The target is a RelE/StbE family addiction module toxin from Pseudomonadota.

Target sequence: MNLRYTPQARSDLAEIHDYIAQENPAAARRVVQLVRDSAKALPDNPLVGRPGRVPGTRELAIGRFPFVLAYRVSSDEVQILSVIHTARAWPESF

Starting nanobody, numbered sequentially along the chain: QVQLVESGGGLVQPGGRLRLSCAASGFTFSLYTMQWYRQSPGTERELVAAITGRSSDTDYGDSVKGRFTISRDNAKTTVYLEMNSLKPEDTATYYCSARRLGVEYWGRGTQVTVSS

Modelled complex:
Amino acid sequence: MNLRYTPQARSDLAEIHDYIAQENPAAARRVVQLVRDSAKALPDNPLVGRPGRVPGTRELAIGRFPFVLAYRVSSDEVQILSVIHTARAWPESF
Amino acid sequence: QVQLVESGGGLVQPGGRLRLSCAASGFTFSLYTMQWYRQSPGTERELVAAITGRSSDTDYGDSVKGRFTISRDNAKTTVYLEMNSLKPEDTATYYCSARRLGVEYWGRGTQVTVSS
């Protein structure tokens, strides 16, 4: 089963890194790596996240950080749709 | 008061070029990730391009990669979208967005129409 990131998900990760790195570059790298490691595990366990707020999606909390990984499961792939800060208004669609 | 004002839209022939601008005010521009989105009637809004504040890293939607270029001028607090090799499928309202973790601002949009 393949793992793919949408352009939105890539942009979200770059934004998160840029924000954290302003104060702590090492922490920024650790958070991004944790997100990538969490996503990498999903093809082997695609249902580990809970059913998402947007129909047809699933959500995986990222450790103790205020981020949620939104993803979709199809027959051939797990698609990472977005990485969302929990204080942000949740998207109506991806 | 935050403002994002897009300009540079218009009618252009297929294969043509346009340059969009988004003038920003009311926030510390250099700290924000700037994005261009587009939306056609009856479709969902899609990310076109993004550029981070600190490192100016860029990324693009798959359908525009190689044809569009995002850039920013922090001294003028303006983000740009250079649009080359325009196709009818690029017809949409283009929106500027500014994001800094947990905070999001949107412009009102500018229309781009690619037609013979």

All structures and changes in binding described here are computational predictions, not laboratory measurements.

## Step 1: R99N and L101K

With R99N and L101K in CDR3, the nanobody ranks far lower than the starting design. No reliable complex is predicted, so only the original contacts offer clues. R99 forms salt bridges with the target's D12 and E15, which neutral asparagine cannot do. L101 lies against the target's Y19, F67 and H85, a largely aromatic patch probably ill suited to a charged lysine.

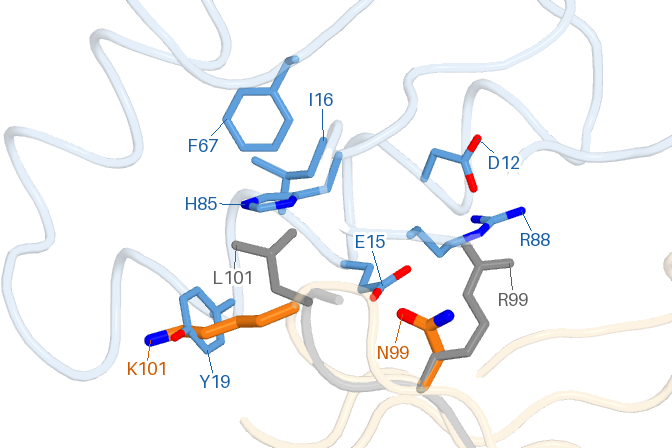
R99N and L101K overlaid on the earlier pose near D12, E15, Y19 and F67, with old side chains in gray, new ones in orange and target residues in blue. The close-ups each come from a single predicted structure, whose polar contacts are dashed; the discussion ignores those that don't recur across predictions.

## Step 2: Q35I, G53A and R99K

Combining Q35I, G53A and R99K also ranks far lower, leaving the binding mode uncertain. Isoleucine cannot replace the hydrogen bond from Q35 in CDR1 to the target's S11. Alanine adds a methyl group where the CDR2 backbone bonds to the target's D18, while lysine keeps the charge of R99 but lacks its forked guanidinium group. Any of these could contribute.

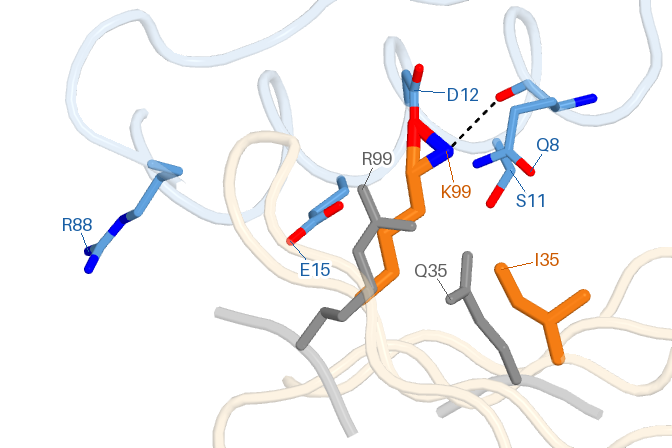
Q35I and R99K with target residues Q8, S11, D12, E15 and R88.

## Step 3: R100M and E104Y

The CDR3 pair R100M and E104Y ranks far lower, without a dependable predicted complex. In the starting design, R100 rests on the target's Y19 and hydrogen-bonds to Q22, while E104 pairs with the target's R88. Methionine might preserve the nonpolar contact, but the two mutations probably sacrifice both the hydrogen bond and the salt bridge.

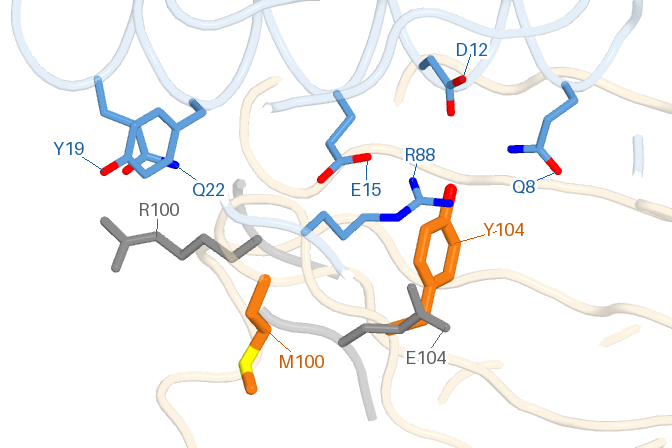
R100M and E104Y overlaid on the earlier pose near the target's Y19, Q22 and R88.

## Step 4: R54T and L101M

R54T with L101M ranks higher and becomes the current lead. In CDR2, threonine retains the backbone hydrogen bond to the target's D18 and the contact with Q22, and adds a side-chain bond to D18. The binder's neighbouring S55 now bonds to D18 too. Methionine preserves leucine's contacts with the target's E15, Y19, F67 and H85. The richer network around D18 is a plausible explanation, although neither mutation is tested alone.

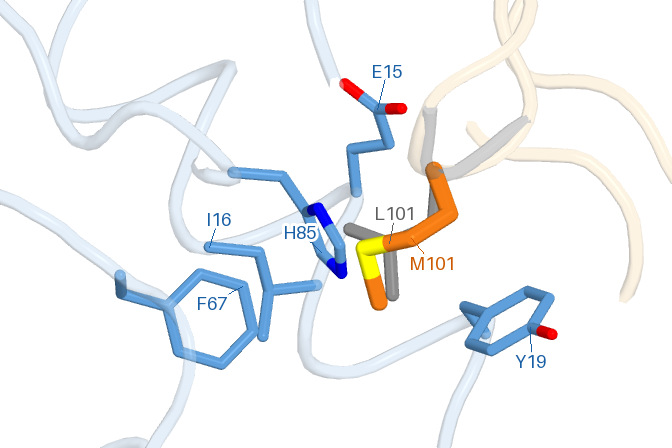
L101M beside the target's E15, I16, Y19, F67 and H85.

## Step 5: G53H and S55N

Introducing G53H and S55N gives a design that ranks far lower than the current lead, with no trustworthy placement on the target. Both original CDR2 residues hydrogen-bond to the target's D18. Histidine may crowd a loop that approaches closely through glycine, and asparagine may not reproduce the geometry of the serine hydroxyl.

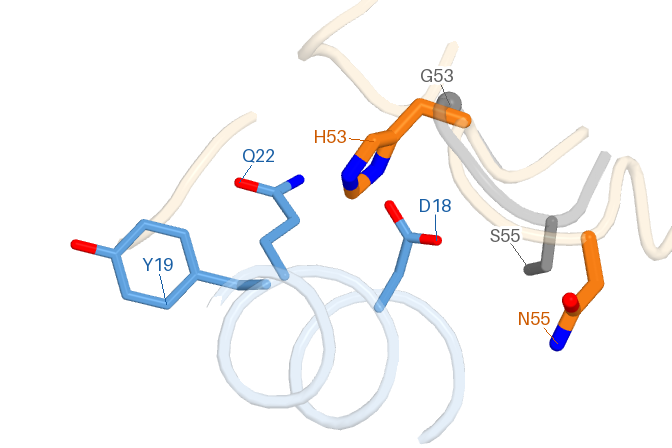
G53H and S55N overlaid on the earlier pose near the target's D18, Y19 and Q22.

## Step 6: A50T and G102N

The variant carrying A50T and G102N ranks higher and takes over as the current lead. Alanine in CDR2 only grazes the target's S11, whereas threonine sits against it and forms a hydrogen bond. In CDR3, glycine hardly reaches the target's R88, but asparagine meets H85, A87 and R88. Both mutations appear to fill unused space, and either could account for the gain.

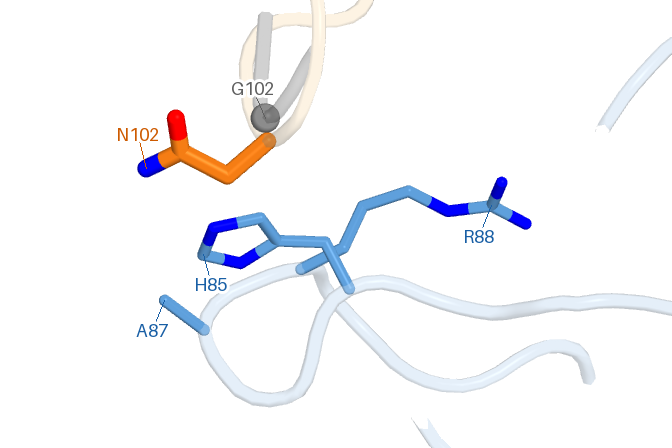
G102N beside the target's H85, A87 and R88.

## Step 7: T52V and G53D

T52V and G53D together rank far lower, and the complex is no longer predicted with confidence. Valine resembles T52, which lies against the target's A14 and D18, but lacks its hydroxyl. Aspartate brings bulk and a negative charge to the place where G53 bonds to D18, so crowding and repulsion are both plausible.

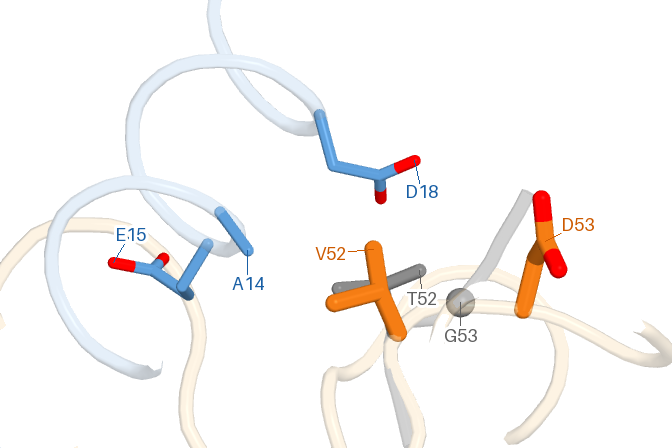
T52V and G53D overlaid on the earlier pose near the target's A14, E15 and D18.

## Step 8: T33E and D59G

After T33E and D59G, the design ranks far lower and has no well-defined binding mode. T33 in CDR1 touches the target's E15, so glutamate would bring like charges together. Glycine in CDR2 removes the carboxylate with which D59 pairs with the target's R10. Both changes seem to weaken charge complementarity.

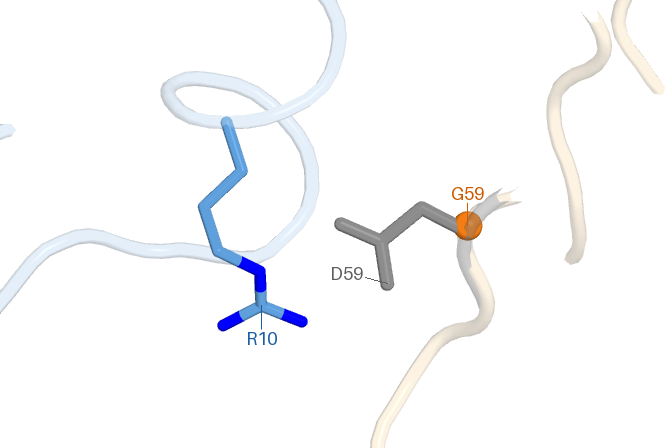
D59G overlaid on the earlier pose beside the target's R10.

## Step 9: L31F and E104T

L31F paired with E104T ranks lower. L31 in CDR1 only brushes the target's D18 and Q22, and the larger phenylalanine manages just a faint contact with Q22. Threonine, short and neutral, reduces the salt bridge between E104 and the target's R88 to a glancing contact. That loss is the likelier cause, since position 31 contributes little in either form.

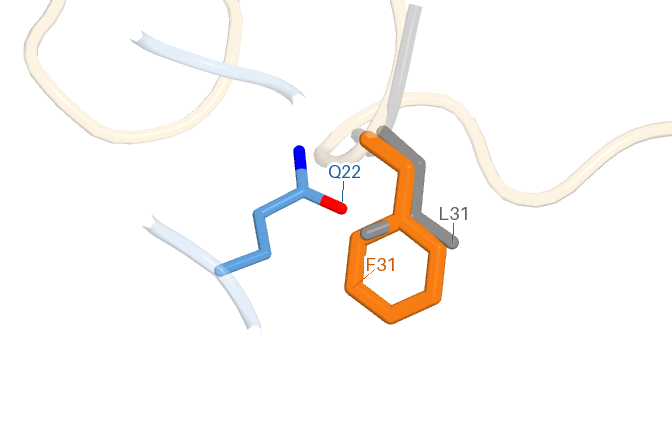
L31F near the target's Q22.

## Step 10: L31S and R100Q

A design with L31S and R100Q likewise ranks lower. Serine remains at the fringe, scarcely reaching the target's Q22. Glutamine still lies against the target's Y19 but loses the hydrogen bond that R100 makes to Q22, suggesting that arginine's length helps it engage both residues.

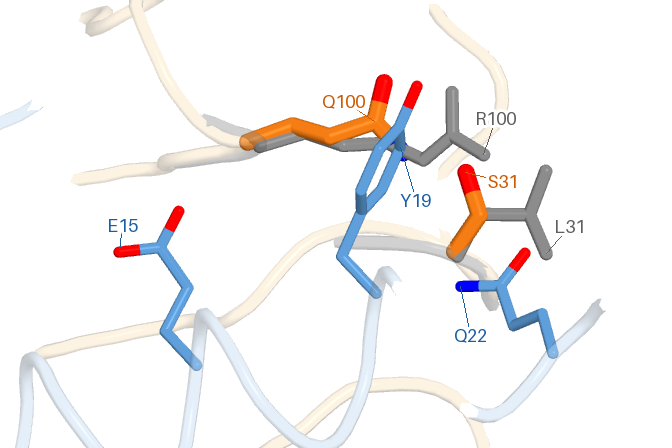
L31S and R100Q with the target's E15, Y19 and Q22.

## Step 11: T50N, M101W and N102M

The triple mutant T50N, M101W and N102M ranks higher and is carried forward as the current lead. Tryptophan keeps methionine's backbone bond to the target's E15 and its contacts with I16, Y19, F67 and H85. It also reaches I20 and hydrogen-bonds to H85, as befits a broad ring with a polar NH group. M102 retains the target's H85 and A87 but not R88.

N50 still touches the target's S11 without hydrogen-bonding to it, and the bonds from the binder's Q35 to S11 and from S55 to D18 disappear. Fuller occupation of the aromatic patch may outweigh these losses, though tryptophan's contribution is not isolated.

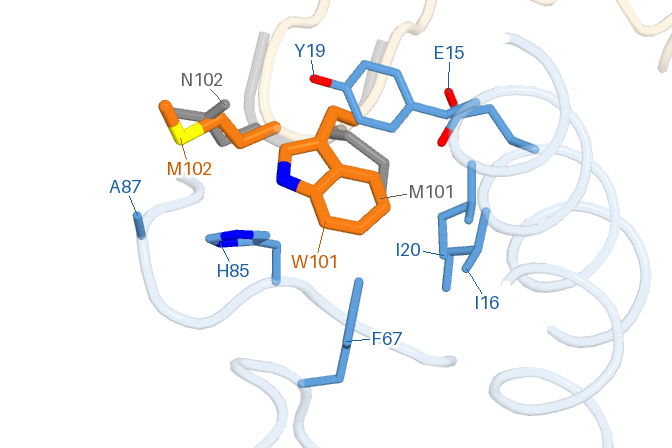
M101W and N102M among the target's I16, Y19, I20, F67, H85 and A87.

## Step 12: G53A and R100Y

With G53A and R100Y, the design ranks far lower and yields no credible complex. Alanine again adds a side chain where the binder's backbone meets the target's D18. Tyrosine could in principle stack on the target's Y19, but its rigid ring may be unable to bond to Q22 as arginine does.

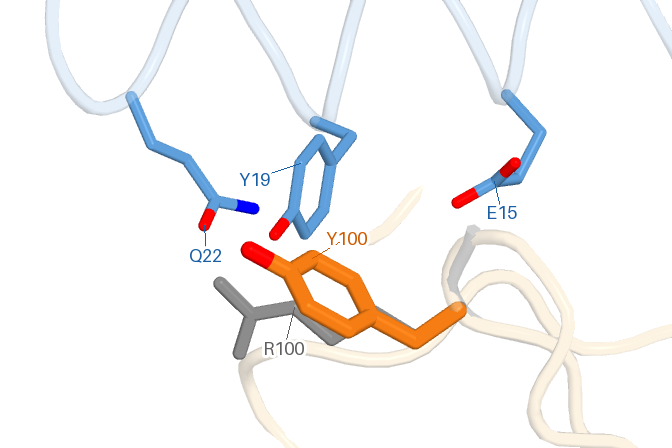
R100Y overlaid on the earlier pose near the target's E15, Y19 and Q22.

## Step 13: T33Y, S55T and E104K

T33Y, S55T and E104K produce a variant that ranks far lower. Where T33 touches only the target's E15, tyrosine contacts A14, E15 and D18, hydrogen-bonding to the backbone of the first two and to D18. The binder's Q35 and N50 also gain bonds to the target's S11.

However, the binder's Y37, N50 and T52 lose close packing with Q8, S11 and A14 respectively, and position 55 loses its faint contact with D18. K104 gives up the salt bridge to the target's R88 and merely skims Q8. The charge reversal and looser packing may outweigh the new hydrogen bonds.

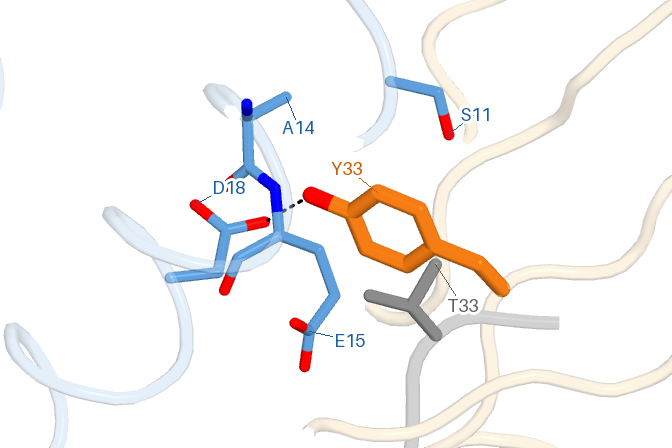
T33Y beside the target's S11, A14, E15 and D18.

## Step 14: N50Q, R99L and R100N

The combination of N50Q, R99L and R100N ranks far lower, with its placement unresolved. Glutamine lengthens a side chain already touching the target's S11. Leucine cannot maintain the salt bridge from R99 to the target's D12, and asparagine is probably too short to span Y19 and Q22 as R100 does.

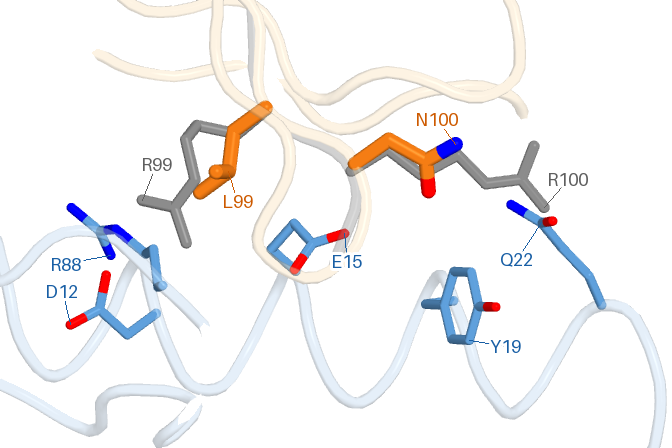
R99L and R100N overlaid on the earlier pose near the target's D12, E15, Y19 and Q22.

## Step 15: L31I and R99Y

L31I with R99Y ranks far lower, and the prediction settles on no reliable complex. Isoleucine is a conservative change at a peripheral position, so suspicion falls on the loss of the R99 salt bridge to the target's D12. Removing the positive charge near the target's R88 evidently does not compensate.

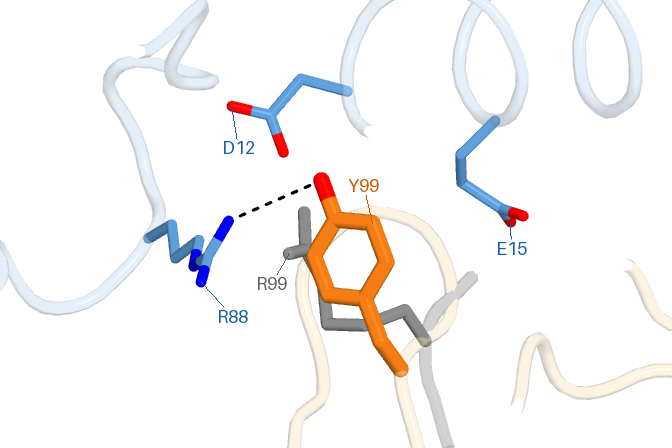
R99Y with the target's D12, E15 and R88.

## Step 16: T33H, R99E and W101V

Mutating three positions, T33H, R99E and W101V, gives a design that ranks far lower and lacks a convincing binding mode. Histidine adds bulk beside the target's E15, and glutamate places a negative charge where R99 pairs with the target's D12. Valine is hydrophobic but probably too small to cover the patch that W101 occupies.

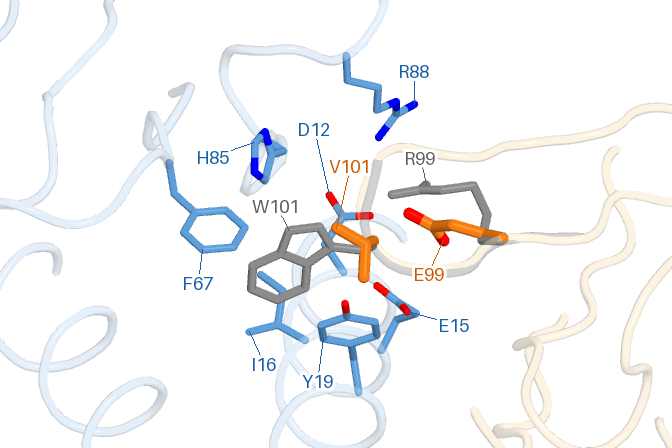
R99E and W101V overlaid on the earlier pose near the target's D12, E15, Y19, F67 and H85.

## Step 17: T54D and W101K

The T54D and W101K variant ranks far lower, again without a secure predicted complex. Aspartate replaces a hydroxyl that bonds to the target's D18 with a group likely to repel it. Lysine, as in step 1, brings a charge to the largely nonpolar surface around the target's Y19 and F67.

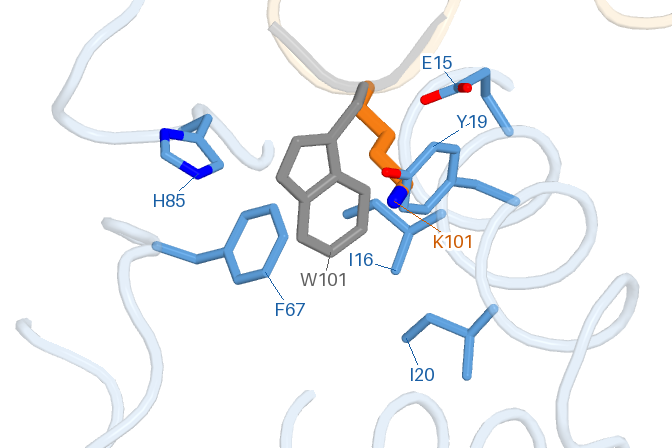
W101K overlaid on the earlier pose near the target's I16, Y19, I20, F67 and H85.

## Step 18: T33H, T52I and R99Y

Together, T33H, T52I and R99Y rank far lower, and no placement is well supported. Histidine and isoleucine enlarge two threonines that already meet the target's helix at A14, E15 and D18, which may cause crowding. Tyrosine once more removes the charge that pairs with the target's D12.

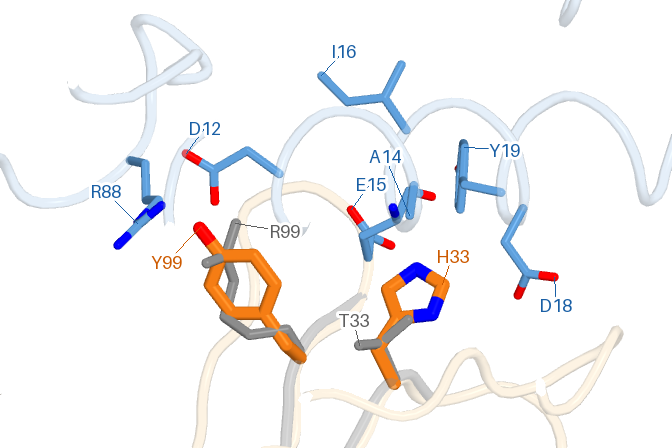
T33H and R99Y overlaid on the earlier pose near the target's D12, A14, E15 and D18.

## What the target wants from a binder

The best design comes from step 11. It carries A50N, R54T, L101W and G102M relative to the start, ranks far higher, and has a confidently predicted interface.

Final sequence: QVQLVESGGGLVQPGGRLRLSCAASGFTFSLYTMQWYRQSPGTERELVANITGTSSDTDYGDSVKGRFTISRDNAKTTVYLEMNSLKPEDTATYYCSARRWMVEYWGRGTQVTVSS

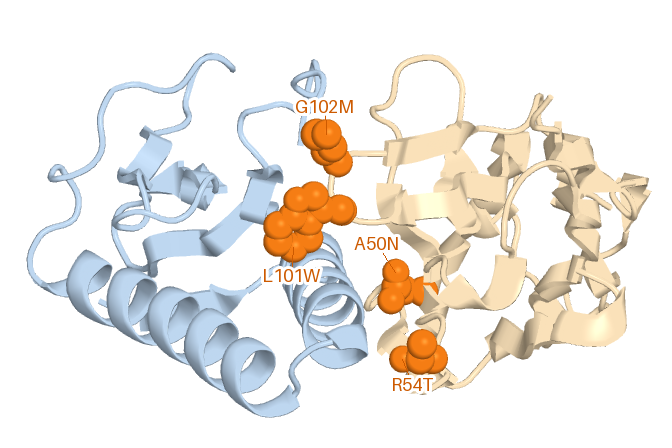
The final complex, with the target in pale blue, the binder in pale orange and the side chains that differ from the start as orange spheres.

The predictions favor a large hydrophobic side chain at binder position 101, with tryptophan covering the target's I16, Y19, I20, F67 and H85. Beside it, asparagine or methionine at 102 reaches H85 and A87. Against the target's helix, they favor compact residues: threonine at 33 and 52, threonine or asparagine at 50, and G53 and T54 bonding to D18.

Polar partners complete the modelled interface. The binder's R99 pairs with D12, D59 with R10 and E104 with R88, while R100 spans Y19 and Q22. In the framework, Y37 hydrogen-bonds to the target's Q8 and the Y60 backbone to R10.

Every variant that replaces G53, R99, R100 or E104 ranks lower, as do those with lysine or valine at 101 or an acidic residue beside the target's D12, E15 or D18. Because mutations always come in groups, these patterns remain inferences. Within that limit, the predictions favor preserving the salt bridges, keeping CDR2 compact and filling the aromatic patch with CDR3.